# Tuning an antibody against a Sebaldella polyketide cyclase/dehydrase

The surface this antibody Fv covers on the Sebaldella polyketide cyclase/dehydrase spans loops bearing acidic and polar side chains, hydrophobic strand residues and helical segments.

Target sequence: MWTYIHEKECNIDIDRLWDLYSNVENWKLWDEEVGSISIDGKFTAGTKGVMTMTGQEPMNFTLTTVEEKKCFIDETVIEPLNVSIIVGHFIEKKTNDRFFLRHSVIIKGENADMVAEQIGESFTVDIPDSMEKLIKLSSKG

Starting antibody: VH: EVQLVESGGGLVQPGGSLRLSCAASGFLLIVLNMHWVRQAPGKGLEWVGALDYNGNRRYNSNLKSRFTISRDTSKNTVYLQMNSLRAEDTAVYYCARSLGIRGFPYFDYWGQGTLVTVSS VL: DIQMTQSPSSLSASVGDRVTITCRASESLRSALSWYQQKPGKAPKLLIYNANKLYSGVPSRFSGSGSGTDFTLTISSLQPEDFATYYCKQDYSVPRTFGQGTKVEIK

Structure prediction before any mutation:
């Protein structure tokens, strides 16, 4: 099992931040590599979606956890390798308008170490920049 | 260590067929995308096609779909089947890899190329 | 198909010169642009990815800039080993397309 975590303390409007997460058409505003994305239903646990990264083929994913204004987690399965890529998004309130924002990537399954060796760094290298964009877009104005 | 080694090039008559191989090591084919790129003598680079990590194939429509890309995951090898060859197909053929799943598909590793000459 | 136009097609420069090569796309790529160096008889090598990120092992005299439709490769101080042809490639959509190349010759 391979893990990556990036955390940042921030001042944000929680309603704006949650809208950037829960309205998936907004993902490309903070994640530059997202080309298109759609979900089959509401932004709730169990909902399936299709995400196409710029220049790549479409991928299926599932929202496995959604807790409004607290977190959501999505999962993509690479079936031939029996590997799951699990991306977590967590919001922890500290005090007043201060929050702790965390994005995580977990690669697990039979071939997890080999997959992580090949794509782990490239999959995660832009996460800090994406989080800075997310924070800027959700800043109180 | 990531390596890509092309083989199977040579002299072939117009109308003939040839299959090129790209043997990969140091990575799994089904996590990354594999590409064929060709370069005619004295000319620039031309993308021929790709086999992506999920098995989908894409081809440059300008080359007419006389070419087929396939793989054998047990041999960690990608193939380019070229049929009805023409003189303008004379080129060095490279295989290259790009990120699959996520990341812009820049070509981080290339093989050394194999020469195909189509001449009567 | 996205057309990639490089400029100039060739140039001559002296060791130590600052060299600039431009690449223009027929539609916006955002940052999906990469640069390659090819020496005679050799395969291309990646220099710059995501428009401005230096690939591992590439000398820091190489840099990339631009986004959208206009991109630039810069060699801050040309070295004798930089004699080569340079290509841009759009990484945005299929079919992948290259610029026509820029040949850099050392005076």

All structures and binding outcomes here are computed predictions, not laboratory measurements. Antibody residues carry HC (heavy chain) or LC (light chain), and unprefixed residues belong to the target. Numbering is sequential along each chain. Each mutant is built on, and compared with, the baseline: the best design so far.

## HC G103→K

Q: HC G103, in CDR-H3, hydrogen-bonds through its backbone to target Q56. Is lysine tolerated here?

A: Yes, predicted affinity is about unchanged, and the baseline stays. The lysine keeps that bond and forms salt bridges with E33 and D126. Meanwhile HC R102 loses its bridge to E33, so gain and loss may cancel.

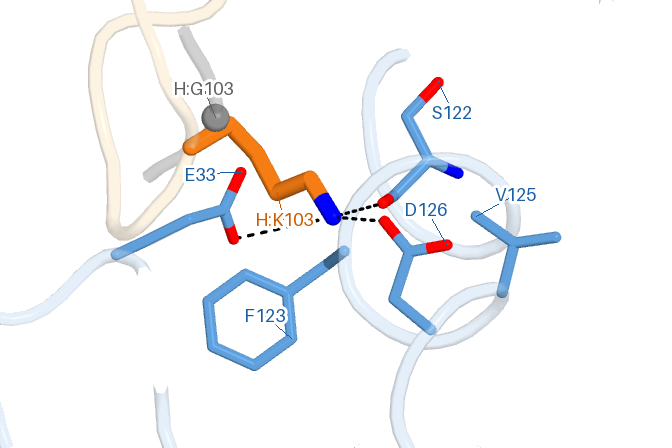
HC G103→K beside target E33 and D126, with the old residue gray, the new one orange and the target blue. In every panel, a dashed line is a polar contact in that particular model; the discussion ignores those that don't recur across predictions.

## HC I101→G and LC R30→S

Q: HC I101 rests against target M59, I78 and F123, while LC R30, in CDR-L1, hydrogen-bonds to T54 and the E32 backbone. How does shrinking both affect the bound state?

A: The modelled complex is greatly destabilised. The serine still bonds to E32, but the glycine only grazes the target. Lost hydrophobic packing is a likely cause, though neither mutation is isolated.

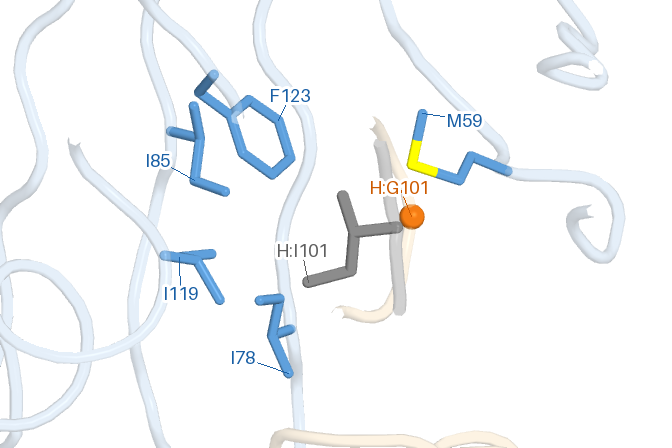
HC I101→G with target M59, I78 and F123.

## HC L99→D and LC S31→P

Q: HC L99, in CDR-H3, touches target S122 and makes a backbone bond to Q56. LC S31 hydrogen-bonds to E32. Should this pair of mutations be avoided?

A: Yes, predicted binding drops. The aspartate keeps Q56, bonds to S122 and meets I119, while the proline touches E32 without bonding. HC I101 also loses I78. The cost may lie in these losses or in placing a charge against hydrophobic I119.

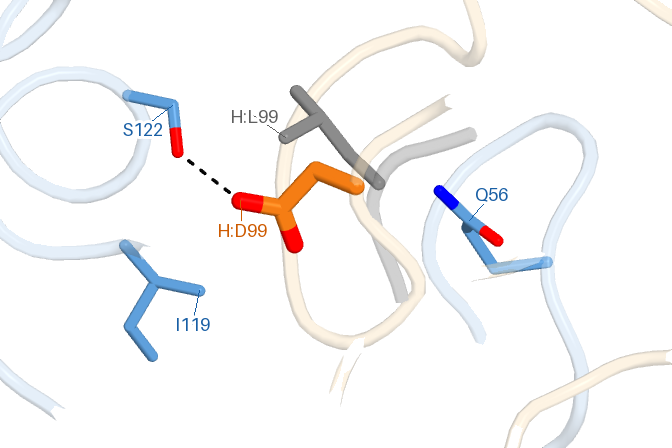
HC L99→D with target Q56, I119 and S122.

## HC G55→L, HC I101→F, LC R30→S and LC N52→D

Q: HC I101 contacts target M59, I78 and F123, and LC R30 bonds to E32 and T54. HC G55 and LC N52 make no lasting contact. Can all four change without loss of affinity?

A: Yes, computed affinity is similar, so the baseline stands. The phenylalanine trades M59 for I119, and the other new residues have no stable target partner. Any packing gain may be offset by losing the LC R30 bonds.

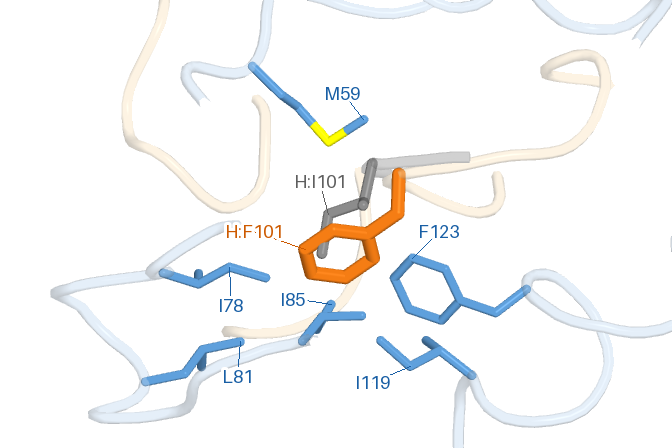
HC I101→F with target I78, I119 and F123.

## HC V31→R

Q: HC V31, in CDR-H1, sits against target helix residues V115 and I119. What does arginine do to the bound state?

A: It is predicted to destabilise it. The arginine leaves both for I78, and HC L99 loses S122. A compact nonpolar side chain probably suits this hydrophobic spot better than a long, charged one.

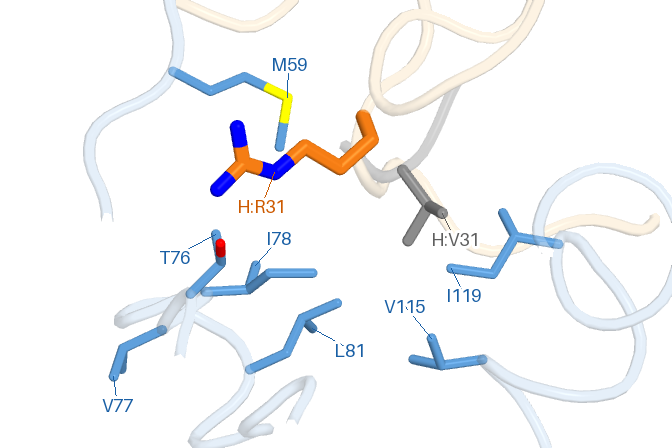
HC V31→R with target I78, V115 and I119.

## HC L99→N and HC I101→F

Q: HC L99 contacts target Q56 and S122, and HC I101 lies on M59, I78 and F123. Should this combination be avoided?

A: No, it boosts predicted binding and becomes the baseline. The asparagine retains the backbone bond to Q56, and the phenylalanine meets I78, I119 and F123. HC Y53 gains bonds to the backbone of E57 and P58. The ring may fit this hydrophobic patch well, but it also appears in a neutral mutant, so credit goes to the pair.

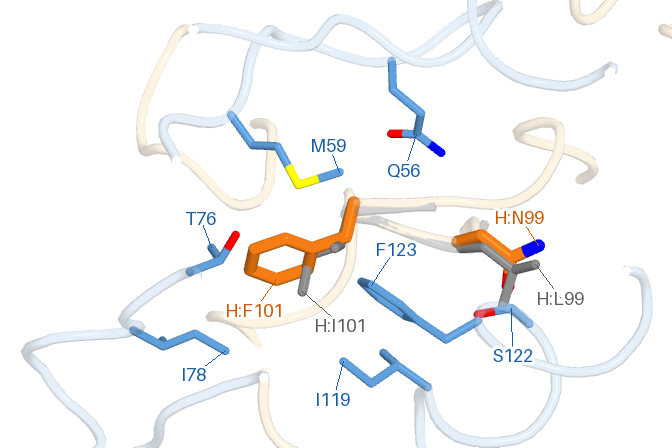
HC L99→N and HC I101→F with target Q56, I78, I119 and F123.

## HC L28→W, HC I30→Y, HC Y53→M and HC F104→E

Q: In CDR-H1, HC L28 contacts target L81, M114 and Q118, and HC I30 touches P80 and L81. HC Y53, in CDR-H2, bonds to E57 and P58, and HC F104 leans on T54. Are these replacements tolerated?

A: No, much predicted affinity is lost. The tyrosine keeps P80 and L81, but the tryptophan gives up L81, and the methionine and glutamate hardly reach the target. Removing the rings at HC 53 and HC 104 plausibly loosens the grip on the T54–P58 loop, though any of the mutations could contribute.

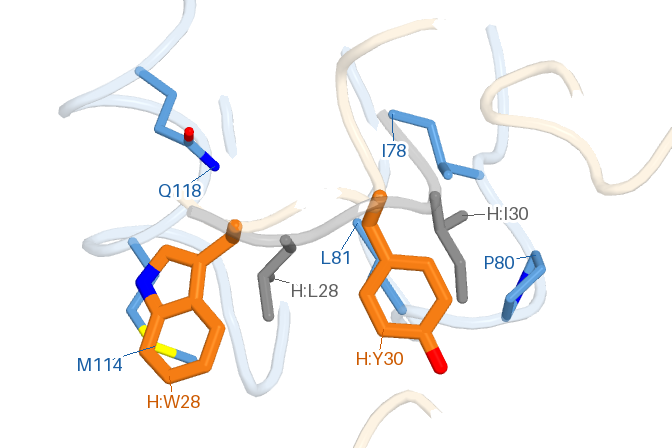
HC L28→W and HC I30→Y with target P80, L81 and M114.

## HC I30→S, HC G103→Y, HC F104→W and LC Y92→L

Q: HC I30 covers target P80 and L81, and the HC G103 backbone bonds to E33 and Q56. HC F104 touches T54, as does LC Y92 in CDR-L3, which also shares a backbone bond with G55. How does the bound state respond?

A: It is strongly destabilised in the model. The tyrosine reaches E33, V125 and D126, and the tryptophan covers T54 and G55. However, the serine loses P80, the leucine disengages and HC N33 loses its bond to Q56. The added bulk may not make up for these losses.

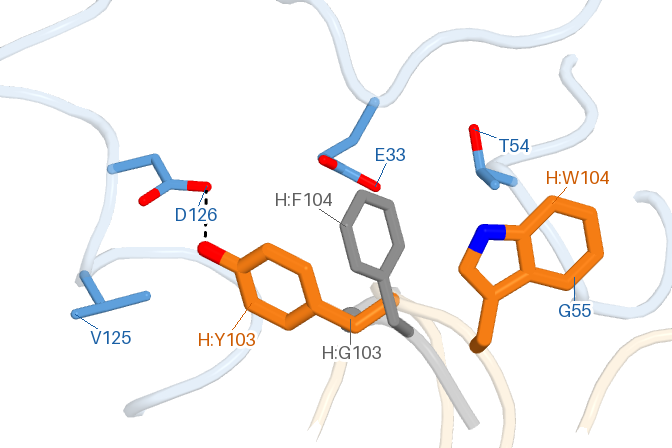
HC G103→Y and HC F104→W with target E33, T54, G55 and D126.

## HC Y53→F and HC F104→Y

Q: HC Y53 bonds to the backbone of target E57 and P58, and HC F104 rests on T54. Should swapping their ring types be avoided?

A: No, predicted binding improves, and both mutations are carried forward. HC F53 gives up those bonds but lies against E57 and M59, while HC Y104 stays on T54. HC F101 also gains M59, so better burial of that methionine may explain the result.

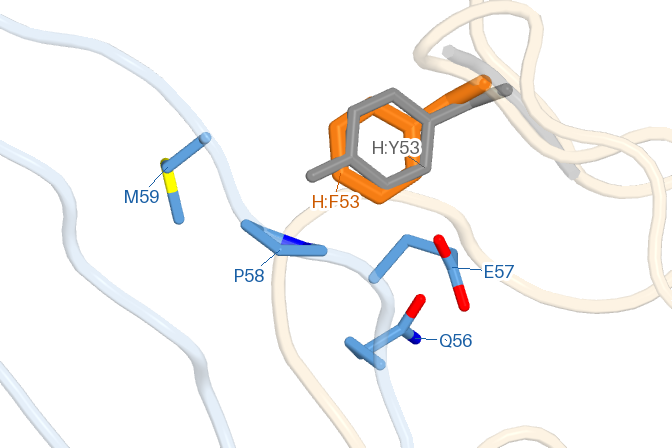
HC Y53→F with target E57, P58 and M59.

## HC L28→T and HC R102→K

Q: HC L28 contacts target L81, M114 and Q118. HC R102, in CDR-H3, forms a salt bridge with D31 and touches M53, S122 and F123. Does affinity survive both changes?

A: No, computed affinity falls. The threonine loses L81, and the lysine bridges to D126 instead of D31 while touching E33, M53 and F123. Lysine may be an imperfect substitute for arginine's broad charged group in this setting.

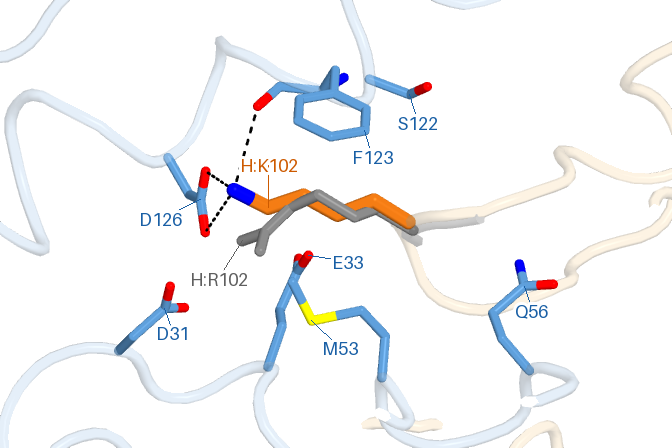
HC R102→K with target D31, E33, F123 and D126.

## HC L28→T

Q: HC L28 lies on target L81 and M114, with a backbone bond to Q118. What impact does threonine alone have?

A: The predicted bound state is essentially unaltered, and the baseline stays. Contacts with M114 and Q118 persist, while the threonine loses L81 and HC I30 loses P80 at no apparent cost. This points to HC R102→K as the liability in the previous mutant.

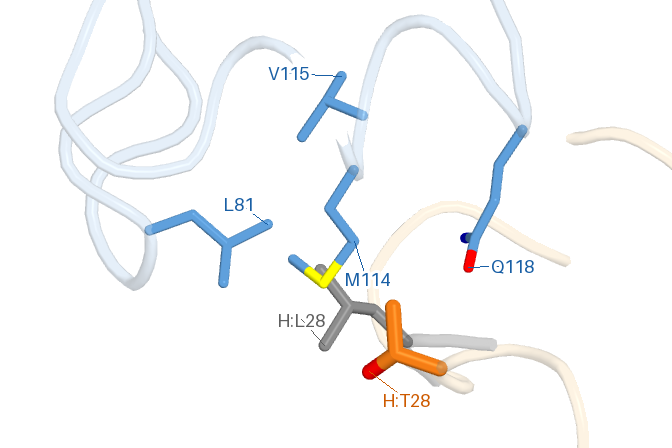
HC L28→T with target L81, M114 and Q118.

## HC L28→T, HC N54→L, HC R102→K and HC G103→K

Q: HC L28 touches target L81 and M114, and HC R102 bridges to D31. HC N54, in CDR-H2, contacts E57 and P58, and the HC G103 backbone bonds to E33 and Q56. Is this a set to avoid?

A: No, predicted binding rises, and all four mutations join the baseline. HC K102 bridges to E33 and D126, and HC K103 lies against E32 and E33, hydrogen-bonding to both. The threonine keeps M114 and Q118, and the leucine only brushes the surface. The lysines may match this acidic patch better together than apart, although HC N54→L could also be what rescues the earlier pair.

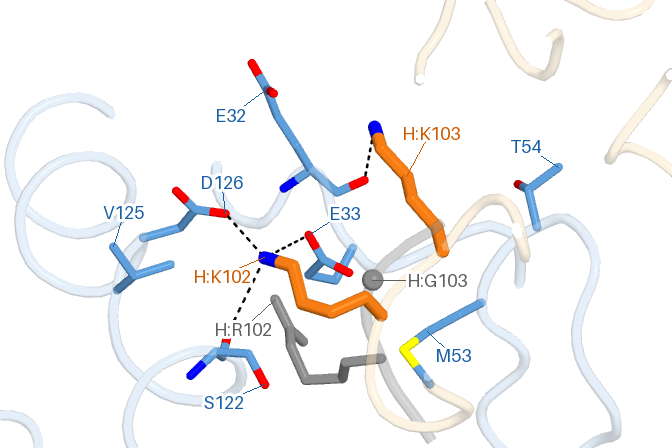
HC R102→K and HC G103→K with target E32, E33 and D126.

## HC L32→F

Q: HC L32, in CDR-H1, only just reaches target I119. Is phenylalanine tolerated?

A: Yes, and predicted affinity even improves, so it is kept. The ring settles against Q118 and I119, probably filling space the leucine leaves open. Bonds also form from LC R30 to T54 and from LC Y92 to G55.

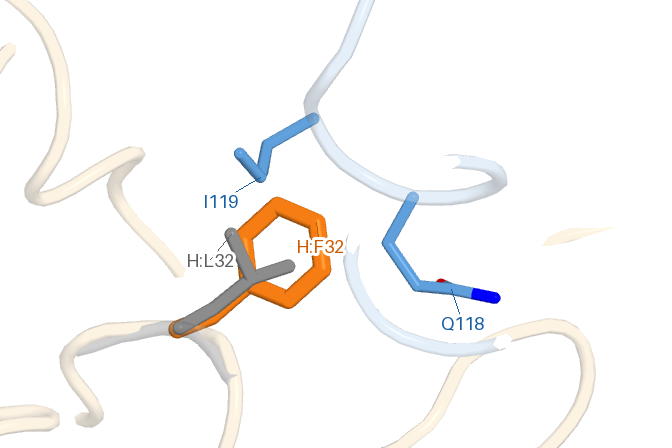
HC L32→F with target Q118 and I119.

## HC F53→E

Q: HC F53 now rests on target M59 and I78. How would you characterise the impact of glutamate?

A: The modelled bound state is severely destabilised. The glutamate merely skims I78, P80 and L81, and the E33 salt bridge shifts from HC K102 to HC K103. A carboxylate is probably costly to bury here and cannot replace the ring's packing.

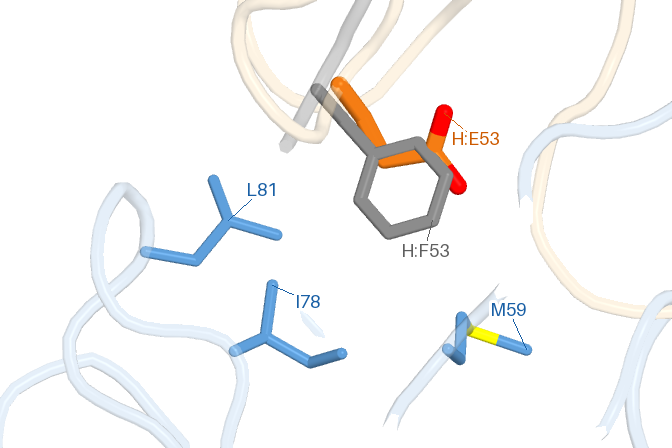
HC F53→E with target M59, I78 and L81.

## The resulting design

The best design overall is the baseline reached with HC L32→F, predicted to bind far better than the starting antibody. Its HC carries L28→T, L32→F, Y53→F, N54→L, L99→N, I101→F, R102→K, G103→K and F104→Y, and its LC is unchanged.

Final sequence: VH: EVQLVESGGGLVQPGGSLRLSCAASGFTLIVFNMHWVRQAPGKGLEWVGALDFLGNRRYNSNLKSRFTISRDTSKNTVYLQMNSLRAEDTAVYYCARSNGFKKYPYFDYWGQGTLVTVSS VL: DIQMTQSPSSLSASVGDRVTITCRASESLRSALSWYQQKPGKAPKLLIYNANKLYSGVPSRFSGSGSGTDFTLTISSLQPEDFATYYCKQDYSVPRTFGQGTKVEIK

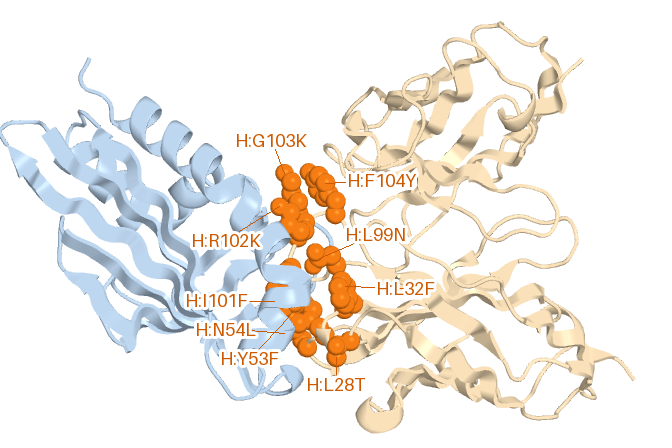
The final complex, with the target pale blue, the antibody pale orange and the mutated side chains as orange spheres.

## What this target wants

The predictions favor nonpolar cover for target M59, I78, I119 and F123, supplied by phenylalanines at HC 32, HC 53 and HC 101 and a compact valine at HC 31. At acidic E32, E33 and D126, they favor lysines at HC 102 and HC 103 together, a benefit seen only alongside HC T28 and HC L54.

Along the target's T54–E57 stretch, the favored designs keep aromatic rings at HC 104 and LC 92, hydrogen bonds to Q56 from HC N33 and the HC 99 backbone, and the salt bridge from HC R58 to E57.

The predictions argue against arginine at HC 31 and glutamate at HC 53, both charges facing hydrophobic surface, and against lysine at HC 102 without its partners. Glycine at HC 101 and acidic residues at HC 99 or HC 104 also look risky, though that evidence comes only from combined mutations.